# Fitting helices against the strands of a DUF6916 protein

A surface that mixes greasy and polar side chains asks two things of a binder: cover the hydrocarbon, and give the polar groups partners to replace the water they lose. That is the problem on this DUF6916 domain-containing protein from Undibacterium, where the site spans beta strands and nearby loops.

The target: MNLSAELFQDHLQTSFFIPVQPEEKLELTLNAIQIRPEDQSPYHQFSLFFLCSDELQLQQGSYLLQHSNLPDMQLFLVPVANSGQTYTYQASFTIEKSQLG

The starting design, a helical minibinder of 91 residues: MSKEELVKEINELFEELIELLKEVAKSSENSMELEYLRPILMDFQYWFEEEGKVTNFDFIVENAERVIKNKKLIRLFKKLEKALEELEEMQ

This is the structural model for those sequences.
């Protein structure tokens, strides 16, 4: 398994979907990827930032995210901003570099 | 209080809050929710160190109030929010 920031970089500005009801999905756009400087750290650390312009605000929690070109994944999302009618959600990753293939 | 003293206080509050969050998460039934807040705070701390300001910390405090029951943690979140607001007013 090769979970890293590079996996998501080709999917910036694309839609991810969270199923919320039968036949209903919440659309999130991957707006940004922030990579923590890795100097001599044993960890690869990065965050994904998703934008959502829906009247429903997600509570902090684990959600199934679907994307046409990525396998389904369970991500923990934290609401971190509200600007204009758009909510921003952050998913944070800390991965031991020894576990990267 | 001088701007330099307030910046020092804010840095200390970030460190104190992150450490307390880690400690409380070890003994909490919703430890996962608390553990995932820690990297958010570390990102805010990083950008404060780099840019001297943060945005939307009030929104983070509102989120924390929904998921955190520990009163000491909530008080630290609010103390940090107030310090950040005070710094912004000094500009």
């Amino acid at each position: 398994m090769n979970l890293s920031a590079e996996l998501f970089q080709d999917h910036l500005q694309t839609s991810f979907f969270i199923p919320v009801q039968p036949e209903e999905k919440l659309e999130l756009t991957l707006n940004a990827i922030q990579i923590r400087p890795e100097d001599q750290s044993p960890y690869h650390q990065f965050s994904l930032f998703f934008l959502c312009s829906d009247e429903l605000q997600l509570q902090q929690g684990s959600y199934l995210l679907q994307h046409s070109n990525l396998p389904d994944m369970q991500l923990f999302l934290v609401p971190v901003a509200n600007s204009g009618q758009t909510y921003t959600y952050q998913a944070s990753f800390t991965i031991e570099k020894s576990q990267l293939g | 209080m001088s701007k330099e003293e307030l910046v020092k206080e804010i840095n200390e509050l970030f460190e104190e809050l992150i450490e307390l969050l880690k400690e409380v998460a070890k003994s909490s039934e919703n430890s996962m929710e608390l553990e995932y807040l820690r990297p958010i705070l570390m990102d805010f701390q990083y950008w404060f160190e780099e840019e001297g300001k943060v945005t939307n910390f009030d929104f983070i405090v509102e989120n924390a109030e929904r998921v955190i029951k520990n009163k000491k943690l909530i008080r630290l979140f609010k103390k940090l929010e107030k310090a950040l607001e005070e710094l912004e007013e000094m500009q």

All structures and binding changes here are computed predictions, not observations. Each variant is built from and compared with the template, the best design so far. Substitutions are always in the binder.

## 1. Leu37Tyr and Asn56Phe

Due to Leu37Tyr and Asn56Phe, the predicted interaction is badly undermined. In the template, Leu37 on helix 2 rests against target Gln60, and loop residue Asn56 against target Ala81. The variant cannot be placed reliably on the target. Either new ring might crowd the interface, and neither is kept.

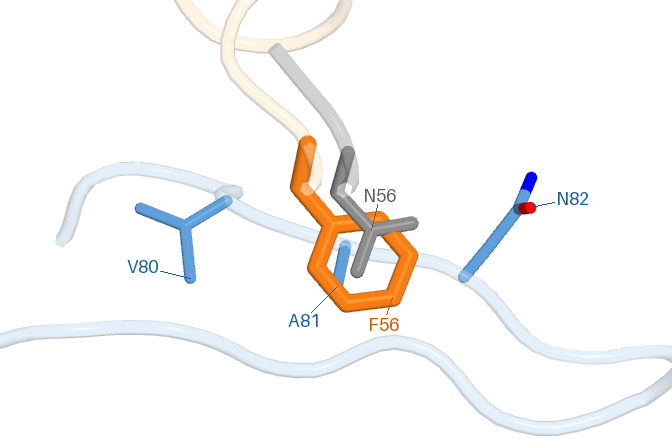
Asn56Phe near target Val80, Ala81 and Asn82, with the old side chain gray, the new one orange and target residues blue. Throughout, dashed lines are the polar contacts of just the one model drawn; the text counts only contacts that most of the models share.

## 2. Phe59Val and Glu89Ala

In this model, Phe59Val and Glu89Ala appear to leave the design better at binding, and both enter the template. On helix 3, Phe59 spreads across target Pro79, Val80, Ala81, Asn82 and Tyr87, while valine touches just Val80 and Ala81. A compact side chain may seat more easily. Position 89 on helix 4 makes no lasting contact either way, but could contribute indirectly.

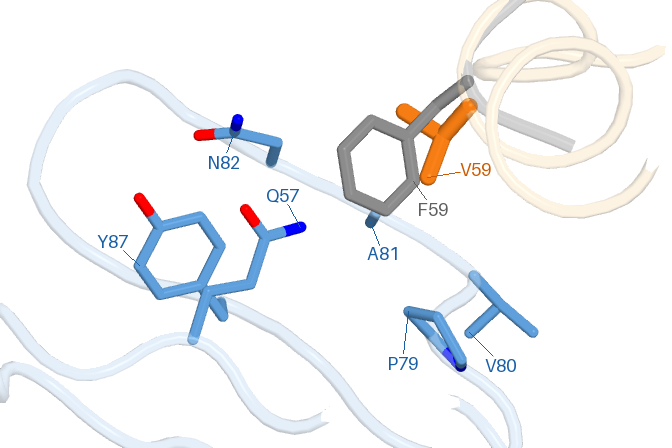
Phe59Val beside target Pro79, Val80, Ala81, Asn82 and Tyr87.

## 3. Ile40Val and Tyr46Phe

For Ile40Val and Tyr46Phe, both on helix 2, the predicted change in binding is an increase, and both carry forward. Val40 keeps isoleucine's contacts with target Val78 and Gln90 and adds Val80, suggesting a snugger fit. Phe46 gives up tyrosine's contacts with target Arg36 and Pro37, while binder Met32 picks up target Phe76.

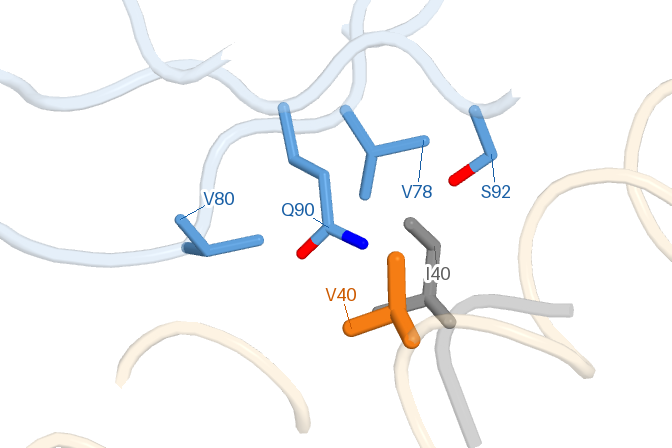
Ile40Val among target Val78, Val80, Gln90 and Ser92.

## 4. Glu33Met and Val59Ala

With Glu33Met and Val59Ala in place, the binder is predicted to underperform the template. Met33 on helix 2 keeps the backbone hydrogen bond to target Gln60 and adds packing against target Gln60 and Phe76. Ala59 retains target Ala81 but loses Val80 and Asn82, so alanine may be too small.

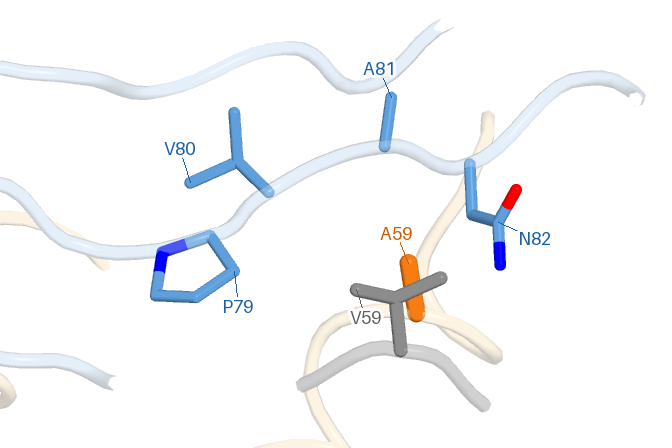
Val59Ala opposite target Pro79, Val80, Ala81 and Asn82.

## 5. Val59Lys and Arg66Lys

Under Val59Lys and Arg66Lys, both on helix 3, binding is expected to be strongly disfavored. Lys59 still meets target Val80 and Ala81 but loses Asn82, and holding a charge against that nonpolar patch is probably costly. Position 66 merely trades a glancing contact with target Gln59 for one with Gln57.

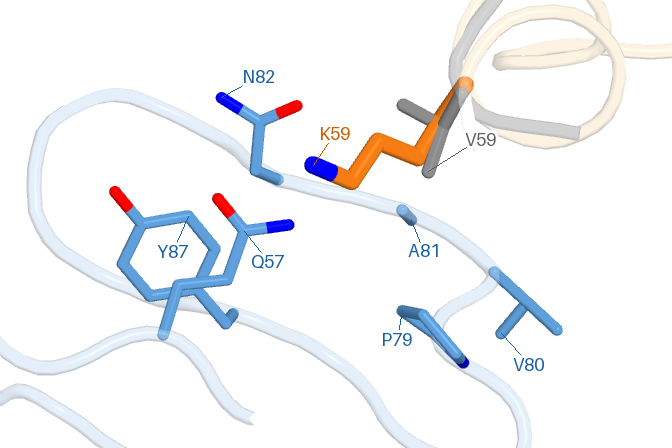
Val59Lys beside target Gln57, Val80, Ala81 and Asn82.

## 6. Val40Thr and Asn63Lys

The short version for Val40Thr and Asn63Lys: much worse predicted binding, with no dependable bound structure. Threonine would bring a hydroxyl to where Val40 meets target Val78, Val80 and Gln90. Lysine replaces a helix 3 asparagine that hydrogen-bonds to target Gln60 and touches Pro79. Either change could be responsible.

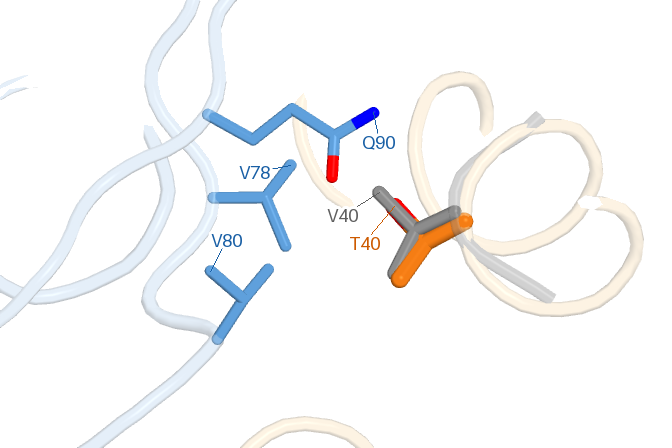
Val40Thr, overlaid on the template's pose, with target Val78, Val80 and Gln90.

## 7. Leu37Asp and Phe44Leu

Due to Leu37Asp and Phe44Leu on helix 2, the modelled interaction is weakened. Leu37 only brushes target Gln60 and Val78, whereas Asp37 hydrogen-bonds to Gln60. Position 44 loses its light touch on target Val80. Binder Glu33 takes over from Met32 against target Phe76, and binder Val59 loses target Asn82. The new bond apparently cannot offset the altered packing.

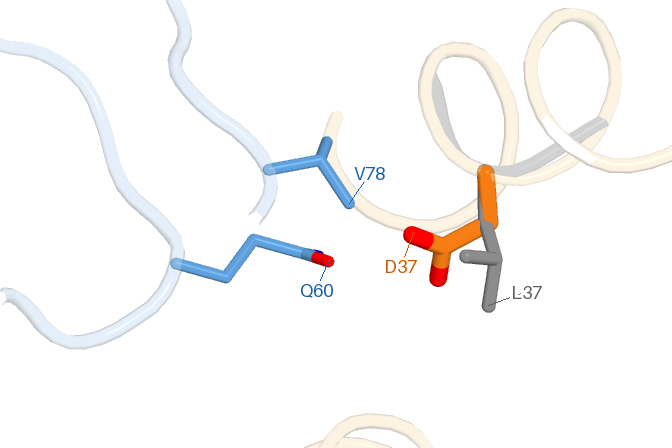
Leu37Asp next to target Gln60 and Val78.

## 8. Glu33Asp and Pro39Leu

In this model, Glu33Asp and Pro39Leu appear to improve binding, and both join the template. The shorter Asp33 keeps the backbone hydrogen bond to target Gln60 and also bonds to it through its side chain. Leu39 lies against target Ser92 as proline did, but may steady helix 2 by restoring a backbone NH. Either or both could explain the gain.

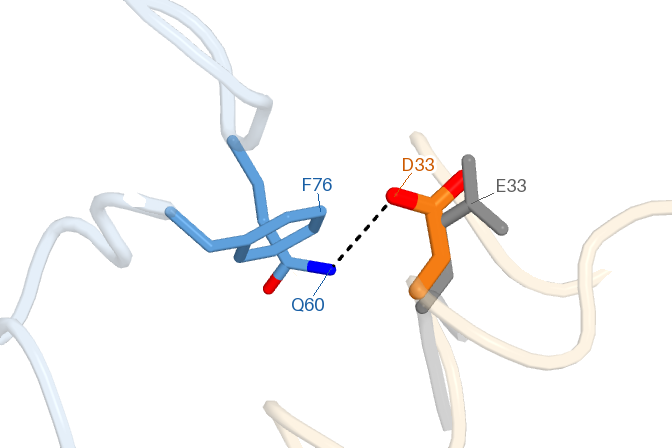
Glu33Asp with target Gln60 and Phe76.

## 9. Met32Glu and Lys78Tyr

For Met32Glu and Lys78Tyr, the computed change in binding is essentially none, so the template stays. Glu32 on helix 2 leans on target Phe76 as methionine did, perhaps through its methylene groups. Position 78 on helix 4 has no persistent contact before or after, and binder Asn63 adds packing against target Gln60.

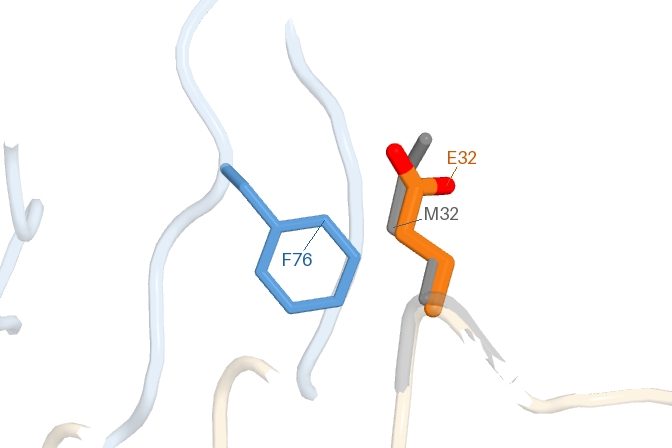
Met32Glu against target Phe76.

## 10. Asp43Glu and Asn56Gln

With Asp43Glu and Asn56Gln in place, predicted binding falls below the template's. On helix 2, Glu43 preserves the hydrogen bonds to target Ser47 and Gln90 but loses the salt bridge to target Arg36, suggesting that length matters as well as charge. Gln56 stays on target Ala81 and adds a hydrogen bond to the backbone of Asn82, while binder Val59 loses target Pro79.

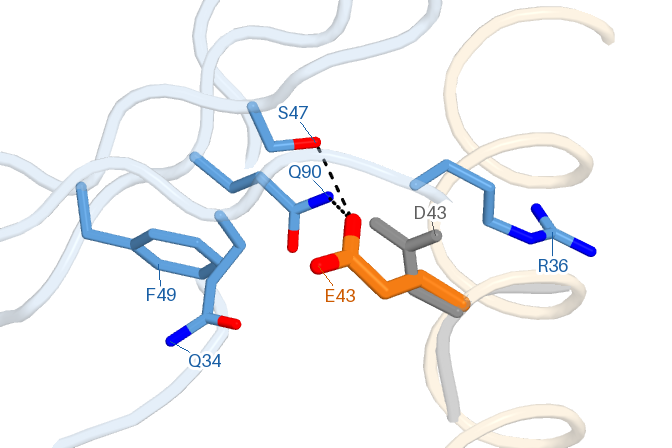
Asp43Glu among target Arg36, Ser47 and Gln90.

## 11. Tyr36Leu and Phe46Leu

Under Tyr36Leu and Phe46Leu, the interaction is predicted to be heavily disfavored. Leu36 on helix 2 still touches target Phe76, but without tyrosine's aromatic face. Leu46 leaves target Pro37 and only grazes Gln34, while binder Asn63 gains packing against target Gln60. Losing either ring could be the cause.

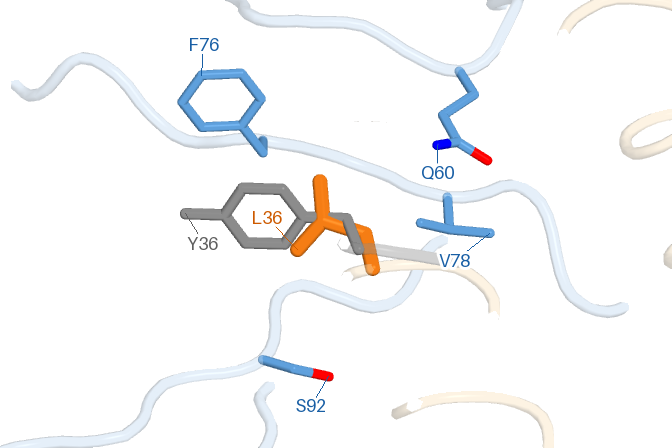
Tyr36Leu with target Gln60, Phe76, Val78 and Ser92.

## 12. Tyr36His and Lys78Tyr

The short version for Tyr36His and Lys78Tyr: predicted binding is about the same, and neither is kept. Histidine maintains the contact with target Phe76, plausibly because it too is a flat ring. Position 78 still has no stable partner. Binder Phe44 and Asn63 gain packing against target Val80 and Gln60, respectively.

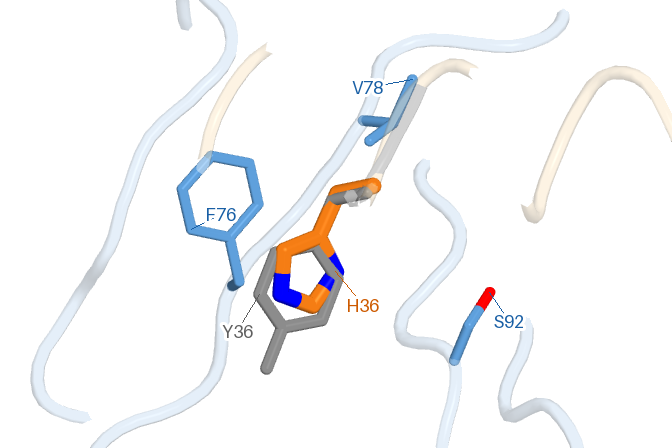
Tyr36His beside target Phe76, Val78 and Ser92.

## 13. Tyr36His and Asn56Asp

Tyr36His and Asn56Asp leave the modelled interaction largely undisturbed, and the template stands. His36 again meets target Phe76, and binder Phe44 settles against target Val80. Asp56 keeps the contact with target Ala81, which suggests that this loop accepts a negative charge of asparagine's size.

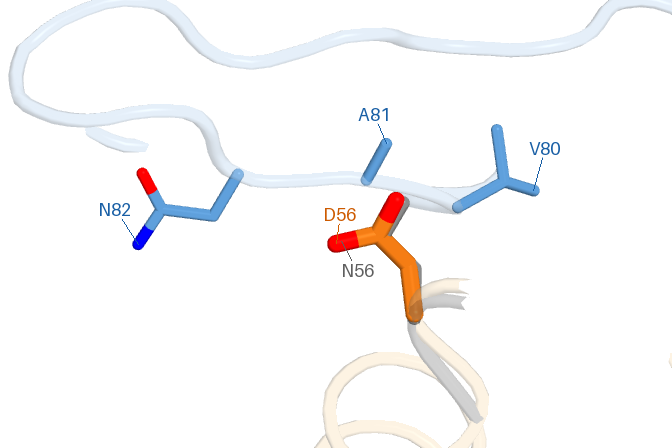
Asn56Asp near target Val80, Ala81 and Asn82.

## 14. Tyr36His and Phe44Ala

In this model, Tyr36His and Phe44Ala appear to leave binding no better or worse, and neither carries forward. His36 holds target Phe76, and Ala44 gives up only a faint contact with target Val80, so that ring seems dispensable. Binder Leu37 and Val67 gain packing against target Gln60, while binder Val40 loses target Gln90 and binder Val59 loses target Pro79.

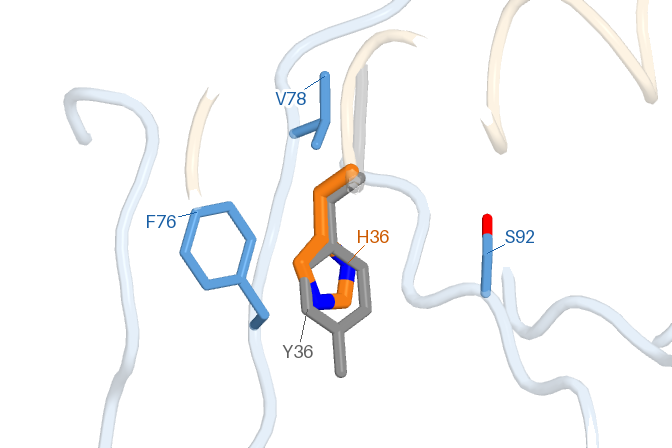
Tyr36His in this variant, with target Phe76, Val78 and Ser92.

## 15. Tyr36Leu and Ile60Phe

For Tyr36Leu and Ile60Phe, the predicted change in binding is a large decrease, and the binder's placement becomes uncertain. Leucine removes the ring facing target Phe76. Phenylalanine may be too bulky where Ile60, on helix 3, meets target Val80. The two effects cannot be separated.

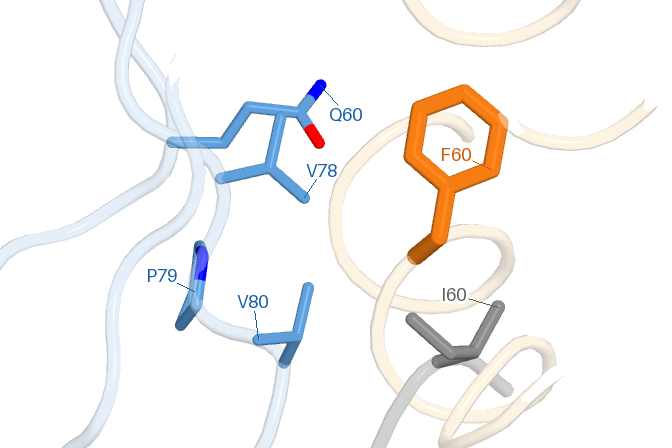
Ile60Phe with target Gln60, Val78, Pro79 and Val80.

## 16. Phe46Ile and Asn56Asp

With Phe46Ile and Asn56Asp in place, the binder is predicted to roughly match the template, which is retained. Position 46 shifts from target Pro37 to target Arg36, so a ring seems optional there. Asp56 stays against target Ala81, and binder Phe44 and Trp47 gain packing against target Val80 and Phe49, respectively.

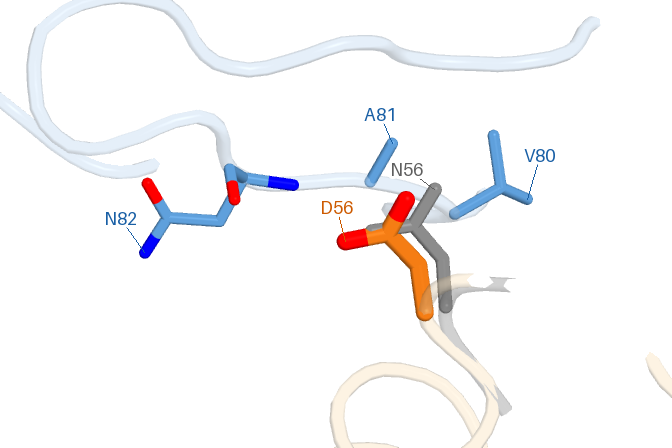
Asn56Asp in this variant, with target Val80, Ala81 and Asn82.

## 17. Phe46Leu and Ile60Arg

Under Phe46Leu and Ile60Arg, binding is expected to be sharply disfavored, and no trustworthy complex emerges. Arginine would put a long, charged side chain where isoleucine meets target Val80, a likely mismatch. Replacing the ring that rests on target Pro37 may also contribute.

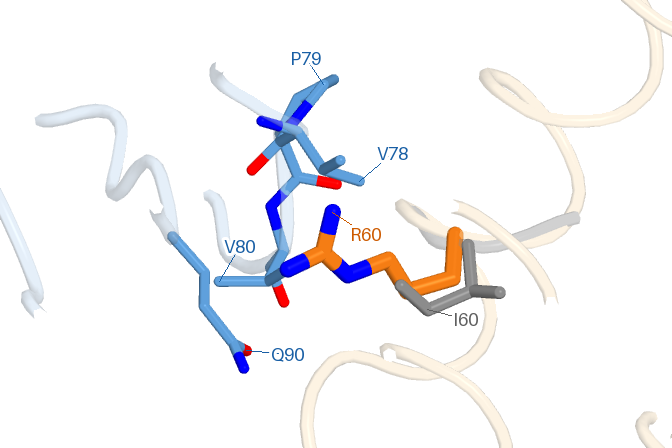
Ile60Arg, overlaid on the template's pose, with target Val78, Pro79, Val80 and Gln90.

## What this target wants

The best design is variant 8, predicted to bind far better than the start, with a confidently modelled interface. It carries Glu33Asp, Pro39Leu, Ile40Val, Tyr46Phe, Phe59Val and Glu89Ala.

Its sequence: MSKEELVKEINELFEELIELLKEVAKSSENSMDLEYLRLVLMDFQFWFEEEGKVTNFDVIVENAERVIKNKKLIRLFKKLEKALEELEAMQ

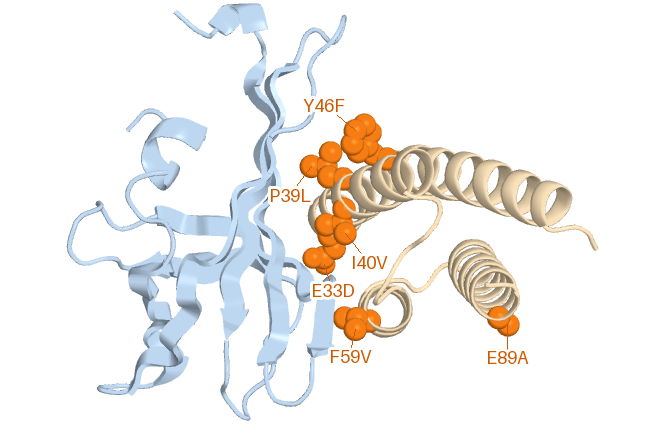
The final complex, with the target pale blue, the binder pale orange and side chains that differ from the start as orange spheres.

Because substitutions come in pairs, preferences at single positions are inferences. Over the target's nonpolar stretch from Val78 to Ala81, the predictions favor compact, branched hydrocarbon: binder Val40, Val59 and Ile60. They also favor a ring at binder position 36, tyrosine or histidine, against target Phe76, with binder Leu39 on target Ser92.

For polar contacts, the predictions favor short side chains: binder Asp33 and Asn63 for target Gln60, and binder Asp43 for target Arg36, Ser47 and Gln90. Binder position 56 accepts asparagine or aspartate, 46 accepts phenylalanine or isoleucine, and 32 and 44 show some latitude.

The binder changes to avoid are those that accompany weaker predicted binding: positive charge at 59, 60 or 63, a bulky ring at 37, 56, 59 or 60, alanine at 59, threonine at 40, aspartate at 37, leucine at 36 or 46, and a longer acid at 43.